# A nanobody and the GAF domain of a cone phosphodiesterase

We started with a nanobody of 122 residues that had no settled place on its target: the model could not say with confidence how it sat. That target was the GAF domain of chicken cone cGMP-specific 3',5'-cyclic phosphodiesterase subunit alpha'.

The target sequence: SMEKIVHKTLQRLSQLLARDRCSMFICRSRNGIPEVATRLLNVTPTSKFEDNLVNPDKETVFPLDIGIAGWVAHTKKFFNIPDVKKNNHFSDYLDKKTGYTTVNMMAIPITQGKEVLAVVMALNKLNASEFSKEDEEVFKKYLNFISLVL

The starting nanobody: EVQLVESGGGVVQPGRSLRLSCAASGFTLSEYSMHWVRQAPGKGLEWIGNIMVGGWTNYNPSLKSLVTISRDDSTNTLYLQMNSLRAEDTAIYYCARVDIYGPGDHPPKYYWGKGTLVTVSS

Every structure and binding effect described here was computed, not measured. Residues are numbered sequentially along each chain, without an antibody scheme. Each mutant was built from, and compared with, the best design so far, which we'll call the working design.

## Around the binder's three loops

We began with Y110L in CDR3. Taken alone, this mutant was predicted to bind about as tightly as the working design. A phenol ring became a smaller aliphatic side chain, but neither version had a reliable pose, so contacts could not tell us why that made so little difference. We kept Y110.

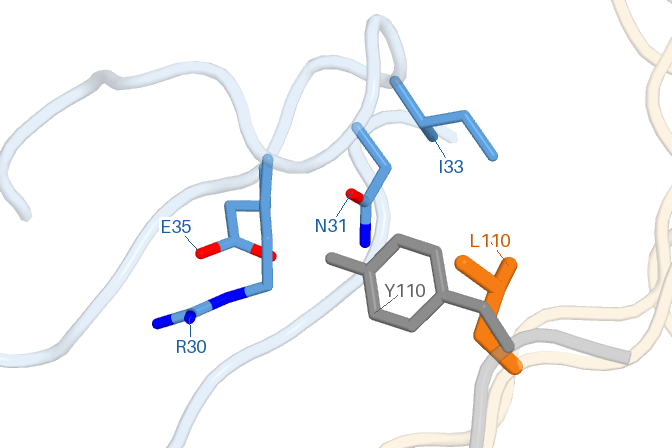
Y110L near target R30, N31, I33 and E35, with the old side chain gray, the new one orange and target residues blue. Throughout, dashed lines are the polar contacts of just the one model drawn; the text counts only contacts that most of the models share.

In the presence of N50Y, in CDR2, predicted binding appeared diminished. The ring may have been too bulky for a place occupied by a small amide, though there was no dependable pose to check that against. N50 stayed.

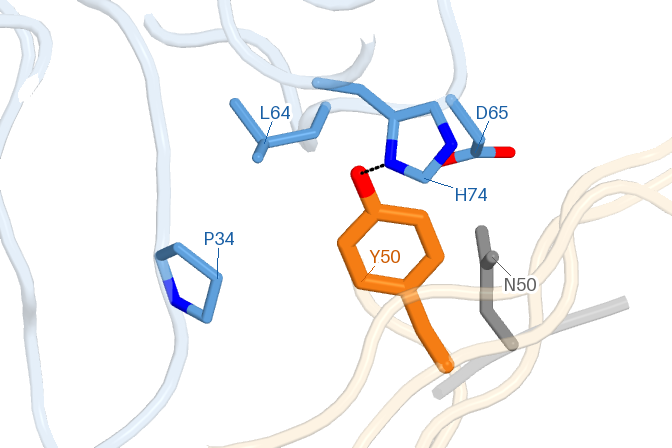
N50Y beside target P34, L64, D65 and H74.

After W56F and N58Y in CDR2, with H106N in CDR3, the binder was expected to show a loss in affinity. One aromatic side chain shrank, another appeared, and an imidazole became an amide. With the placement still uncertain, we could blame no single change, and the mutant was dropped.

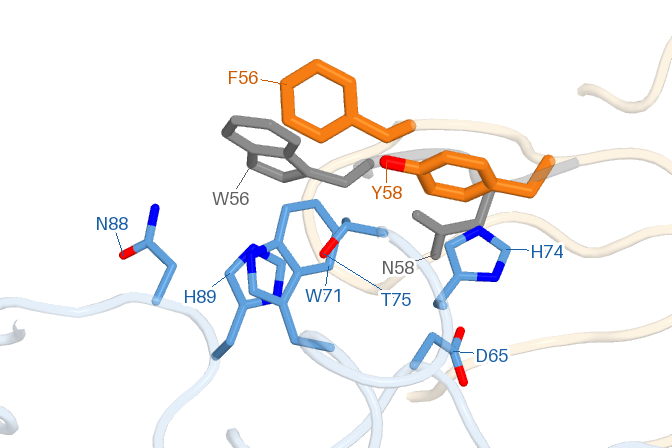
N58Y and W56F among target D65, W71, H74, N88 and H89.

From what the model said, D99N in CDR3 likely diminished binding slightly. The change removed a negative charge while nearly preserving shape. Perhaps that charge helped organize the loop, but we had no trustworthy contacts to go on. D99 remained.

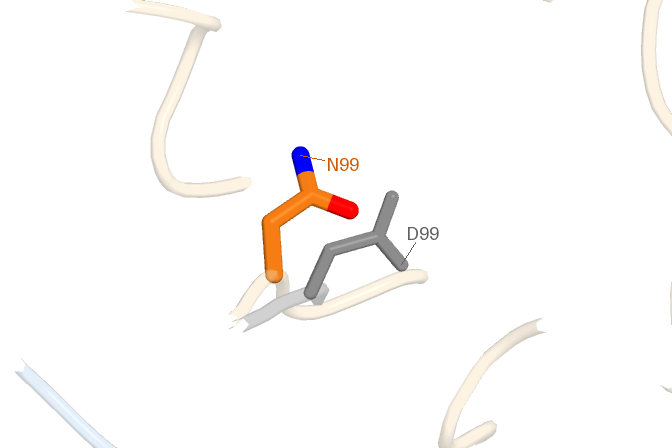
D99N, with no target residue close enough to be drawn.

Our model estimated that S33H in CDR1, Y59H in CDR2 and A96Y at the base of CDR3 together diminished binding. Two small side chains became rings, so crowding was possible, though the pose was too uncertain to show it. We kept none of them.

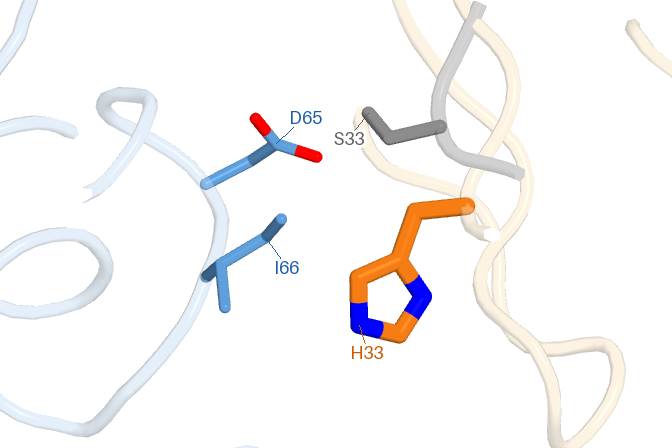
S33H next to target D65 and I66.

Taken as a pair, W56V in CDR2 and Y101L in CDR3 gave a mutant predicted to bind less tightly. Both traded a broad aromatic face for a smaller, branched hydrocarbon. Without a credible pose, the loss went unexplained, and the working design stood.

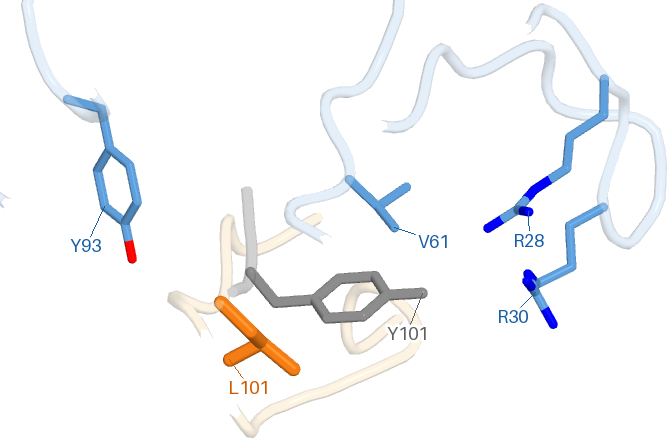
Y101L with target R28, R30, V61 and Y93.

In the presence of D105E, in CDR3, modelled binding appeared unaffected. The side chain kept its charge and grew by a methylene, a mild change that left the binder's placement as unclear as before. We stayed with D105.

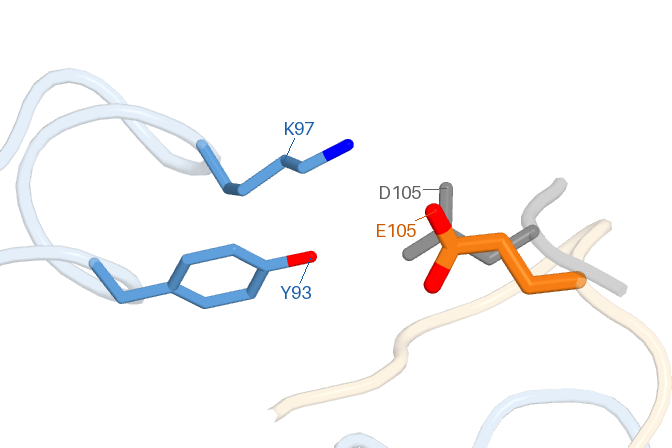
D105E near target Y93 and K97.

## CDR2, CDR3 and the target's stretch from E59 to H74

After N58Y by itself, in CDR2, the binder was expected to show a slight gain in affinity. Now the model did settle on a pose, with the new tyrosine resting against target L64 and H74. A ring offers a leucine and a histidine more surface than asparagine does, which plausibly helped seat the loop.

Remember that this same change had lost ground alongside W56F and H106N, which pointed to those companions or to the combination. The N58Y mutant became the working design.

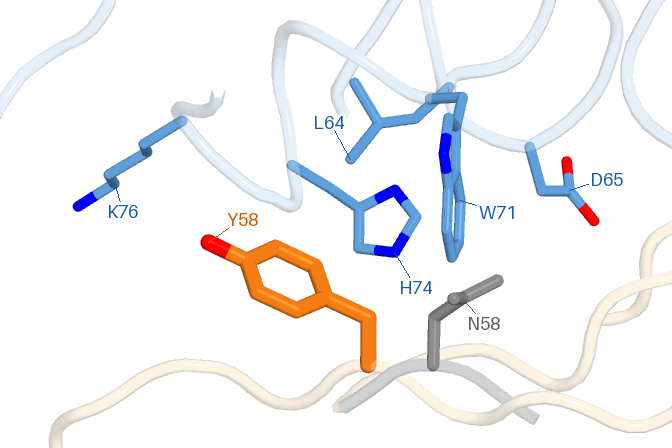
N58Y among target L64, D65, W71, H74 and K76.

From what the model said, E31D in CDR1, with Y101G and H106N in CDR3, likely diminished binding. Binder E31 had made no steady contact. Binder Y101 had hydrogen-bonded to target R30 and lain against target V61, also pairing with it backbone to backbone. Binder H106 had hydrogen-bonded to the backbone of target E59.

In the mutant, the pose became uncertain again. Disturbing those CDR3 contacts together may have been the cost, but we could not separate the changes, and the mutant was set aside.

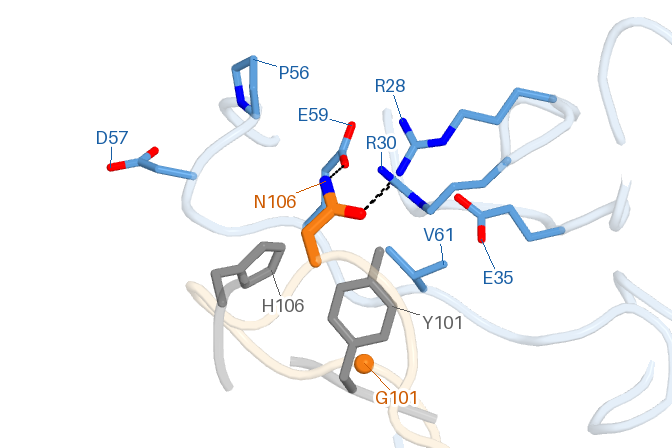
Y101G and H106N with target residues including R30, E35, E59 and V61.

Our model estimated that N50K in CDR2 and I100M in CDR3 diminished binding. Binder N50 had only grazed target D65, while binder I100 had nestled against target F62, I66 and Y93. The mutant could no longer be placed reliably.

You might have expected a lysine to welcome a nearby aspartate. Yet both larger residues tried at binder position 50 came with losses, hinting at limited room. Flexible methionine might also have suited the hydrophobic patch less well than branched isoleucine. Neither change was kept.

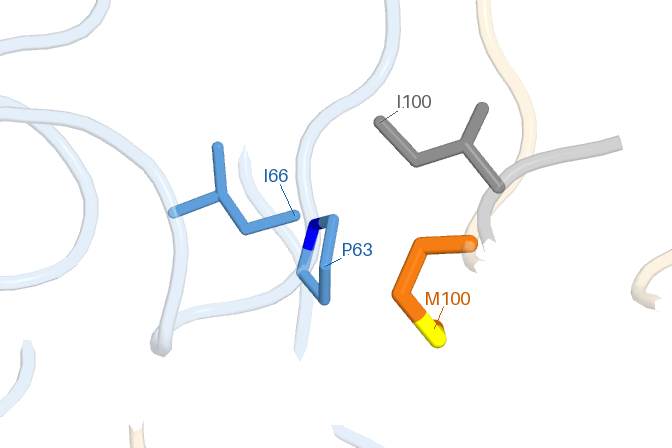
I100M near target P63 and I66, with the old binder laid onto the new pose.

## Around target I33, K58 and D65

Taken together, I51Y in CDR2 and A96V and P103E in CDR3 gave a mutant predicted to bind far more tightly. Binder position 51 merely brushed target D65, before and after. Binder A96 had scarcely reached target I33, whereas valine packed against it. At binder position 103, glutamate kept proline's packing against target K58 and added a salt bridge.

Elsewhere, binder S33 gained packing against target P63, and binder W112 lost its packing against target I33. Better hydrophobic filling and a complementary charge were both plausible reasons, though neither was isolated. All three changes entered the working design.

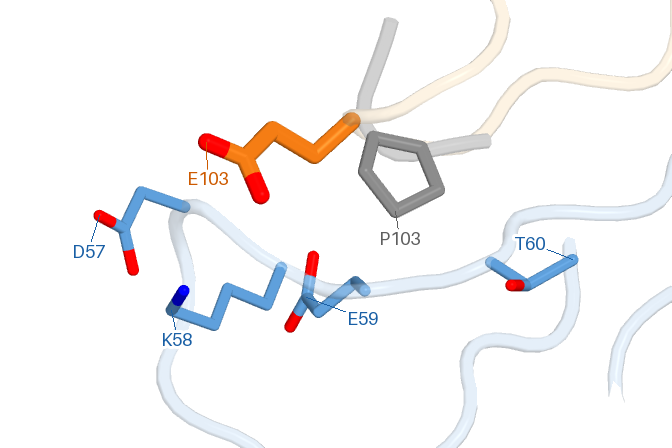
P103E beside target D57, K58, E59 and T60.

In the presence of M52G and G54R, both in CDR2, computed binding appeared greatly enhanced. Binder M52 had pressed against target D65, which glycine hardly touched. Binder G54 had lacked a steady partner, whereas arginine reached out and hydrogen-bonded to the backbone of target N88 and F90.

Between them, binder V53 gained a backbone hydrogen bond to target D65 and packed against target I66, a contact that binder S33 gave up. Removing methionine may have let the loop sit closer, while arginine's long side chain offered donors suited to backbone carbonyls. We carried both forward without knowing each one's share.

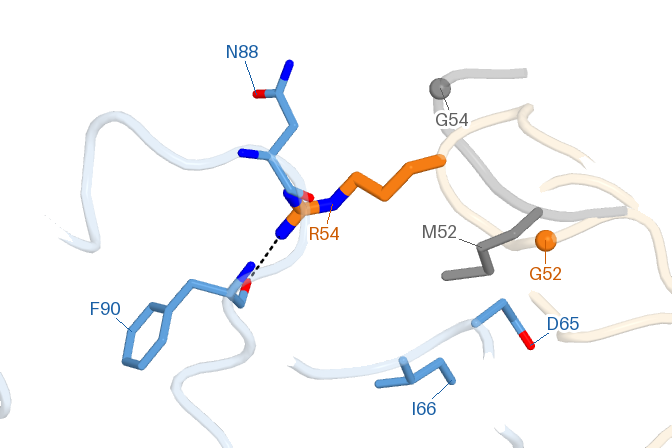
M52G and G54R with target D65, I66, N88 and F90.

## Target V61, K97 and the loop at N88

From what the model said, Y101G alone, in CDR3, likely enhanced binding slightly. The tyrosine's packing against target V61 disappeared, but the backbone hydrogen bond, which needed no side chain, survived. Binder P108 now lay against target V61, binder H106 packed against target E59, and binder E103 moved from target K58 to K97. Binder V98 lost its packing against target I33 and P63.

Glycine apparently let the loop resettle. The earlier loss involving Y101G may therefore have reflected its companions or the different background. This mutant became the working design.

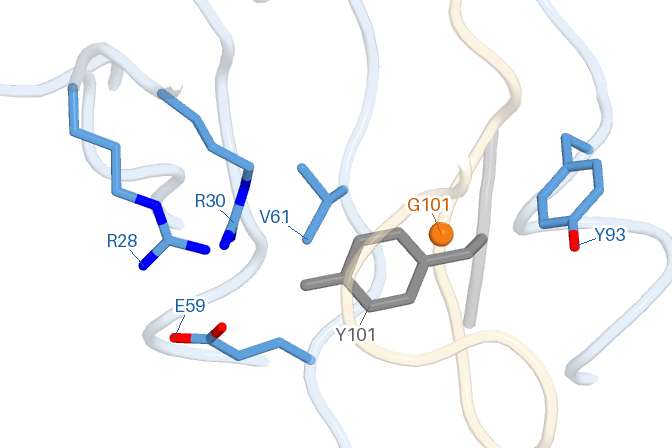
Y101G near target R28, R30, E59, V61 and Y93.

After Y59Q in CDR2, with V96F and E103Y in CDR3, the binder was expected to show a large loss in affinity. Binder position 59 still only skimmed target H74, and F96, like valine, met target I33. Binder Y103 kept the packing against target K97, extended it to T98, and made backbone hydrogen bonds with target E59 and T60. Binder W47 gained packing against target H74, and binder Y58 against target W71 and H89.

Against that, binder V53 lost its packing with target I66, binder R54 its hydrogen bond to target N88, and binder H106 its packing with target E59. Perhaps the bulky ring at position 96 shifted the binder, but the contacts did not explain so large a loss. We discarded the mutant.

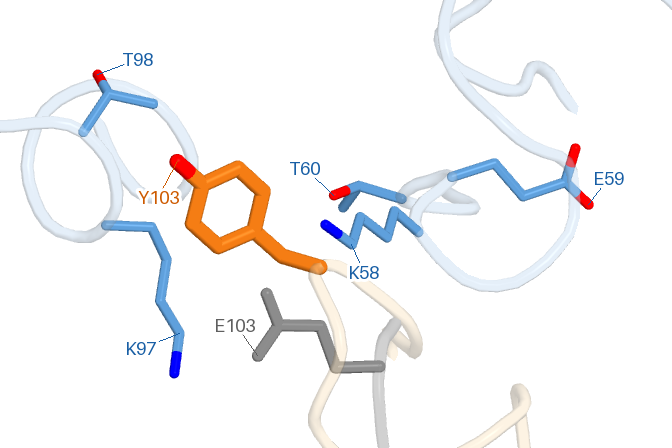
E103Y near target K58, E59, T60, K97 and T98, with the old binder laid onto the new pose.

Our model estimated that W56N in CDR2 and E103L in CDR3 left binding about the same. Binder W56 had lain against target N88 and H89; asparagine instead packed against target D65 and hydrogen-bonded to its backbone. Binder L103 met target K97 as glutamate had, suggesting that a charge was not essential there.

Binder Y58 gained packing against target W71, and binder Y110 traded packing against target N31 for a hydrogen bond to target E35. Binder V53 again lost target I66, and binder R54 its bond to target N88. Gains and losses may have cancelled, and the working design stayed as it was.

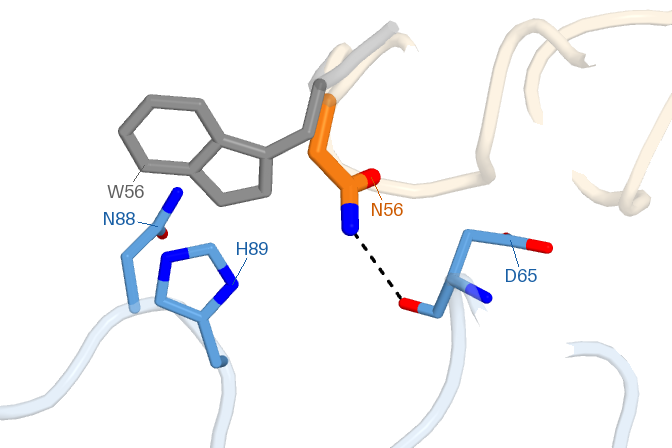
W56N beside target D65, N88 and H89.

## The whole interface

The best design overall carried I51Y, M52G, G54R, N58Y, A96V, Y101G and P103E. It had a confidently modelled interface and was predicted to bind far better than the starting nanobody.

Its sequence: EVQLVESGGGVVQPGRSLRLSCAASGFTLSEYSMHWVRQAPGKGLEWIGNYGVRGWTYYNPSLKSLVTISRDDSTNTLYLQMNSLRAEDTAIYYCVRVDIGGEGDHPPKYYWGKGTLVTVSS

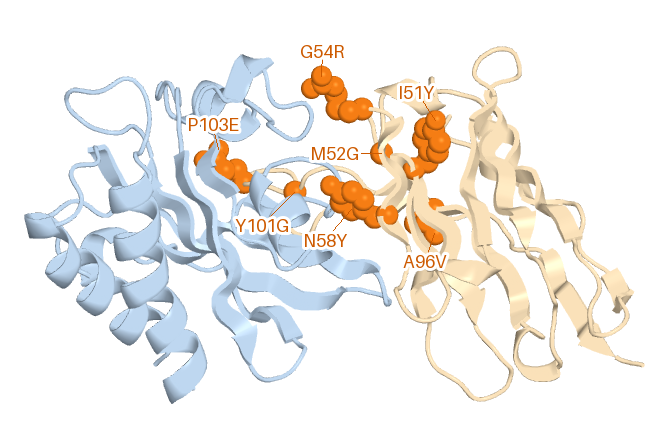
The final complex, with the target pale blue, the binder pale orange and side chains that differ from the start as orange spheres.

So what did this target want? The predictions favored hydrophobic cover for target I33, supplied by binder H35, V37, W47, V96 and Y110, so the framework took part alongside the loops. They also favored keeping branched, nonpolar I100 on the binder against target F62, I66 and Y93.

In CDR2, they favored an aromatic Y58 against target L64 and H74, and a small G52 paired with a long hydrogen-bond donor, R54, reaching the backbone of target N88. Target D65 took hydrogen bonds from the binder's small polar S33 and N50 and from the backbone of V53. In CDR3, glycine at 101 sufficed for backbone pairing with target V61, and position 103 seemed to accept glutamate or leucine against target K97.

The predictions discouraged bulk at binder position 50. More tentatively, since these changes came only in groups, they discouraged aromatic rings at binder position 96 and asparagine at 106. They also gave no automatic reward for new contacts when those came at the expense of CDR2's hold on target I66 and N88.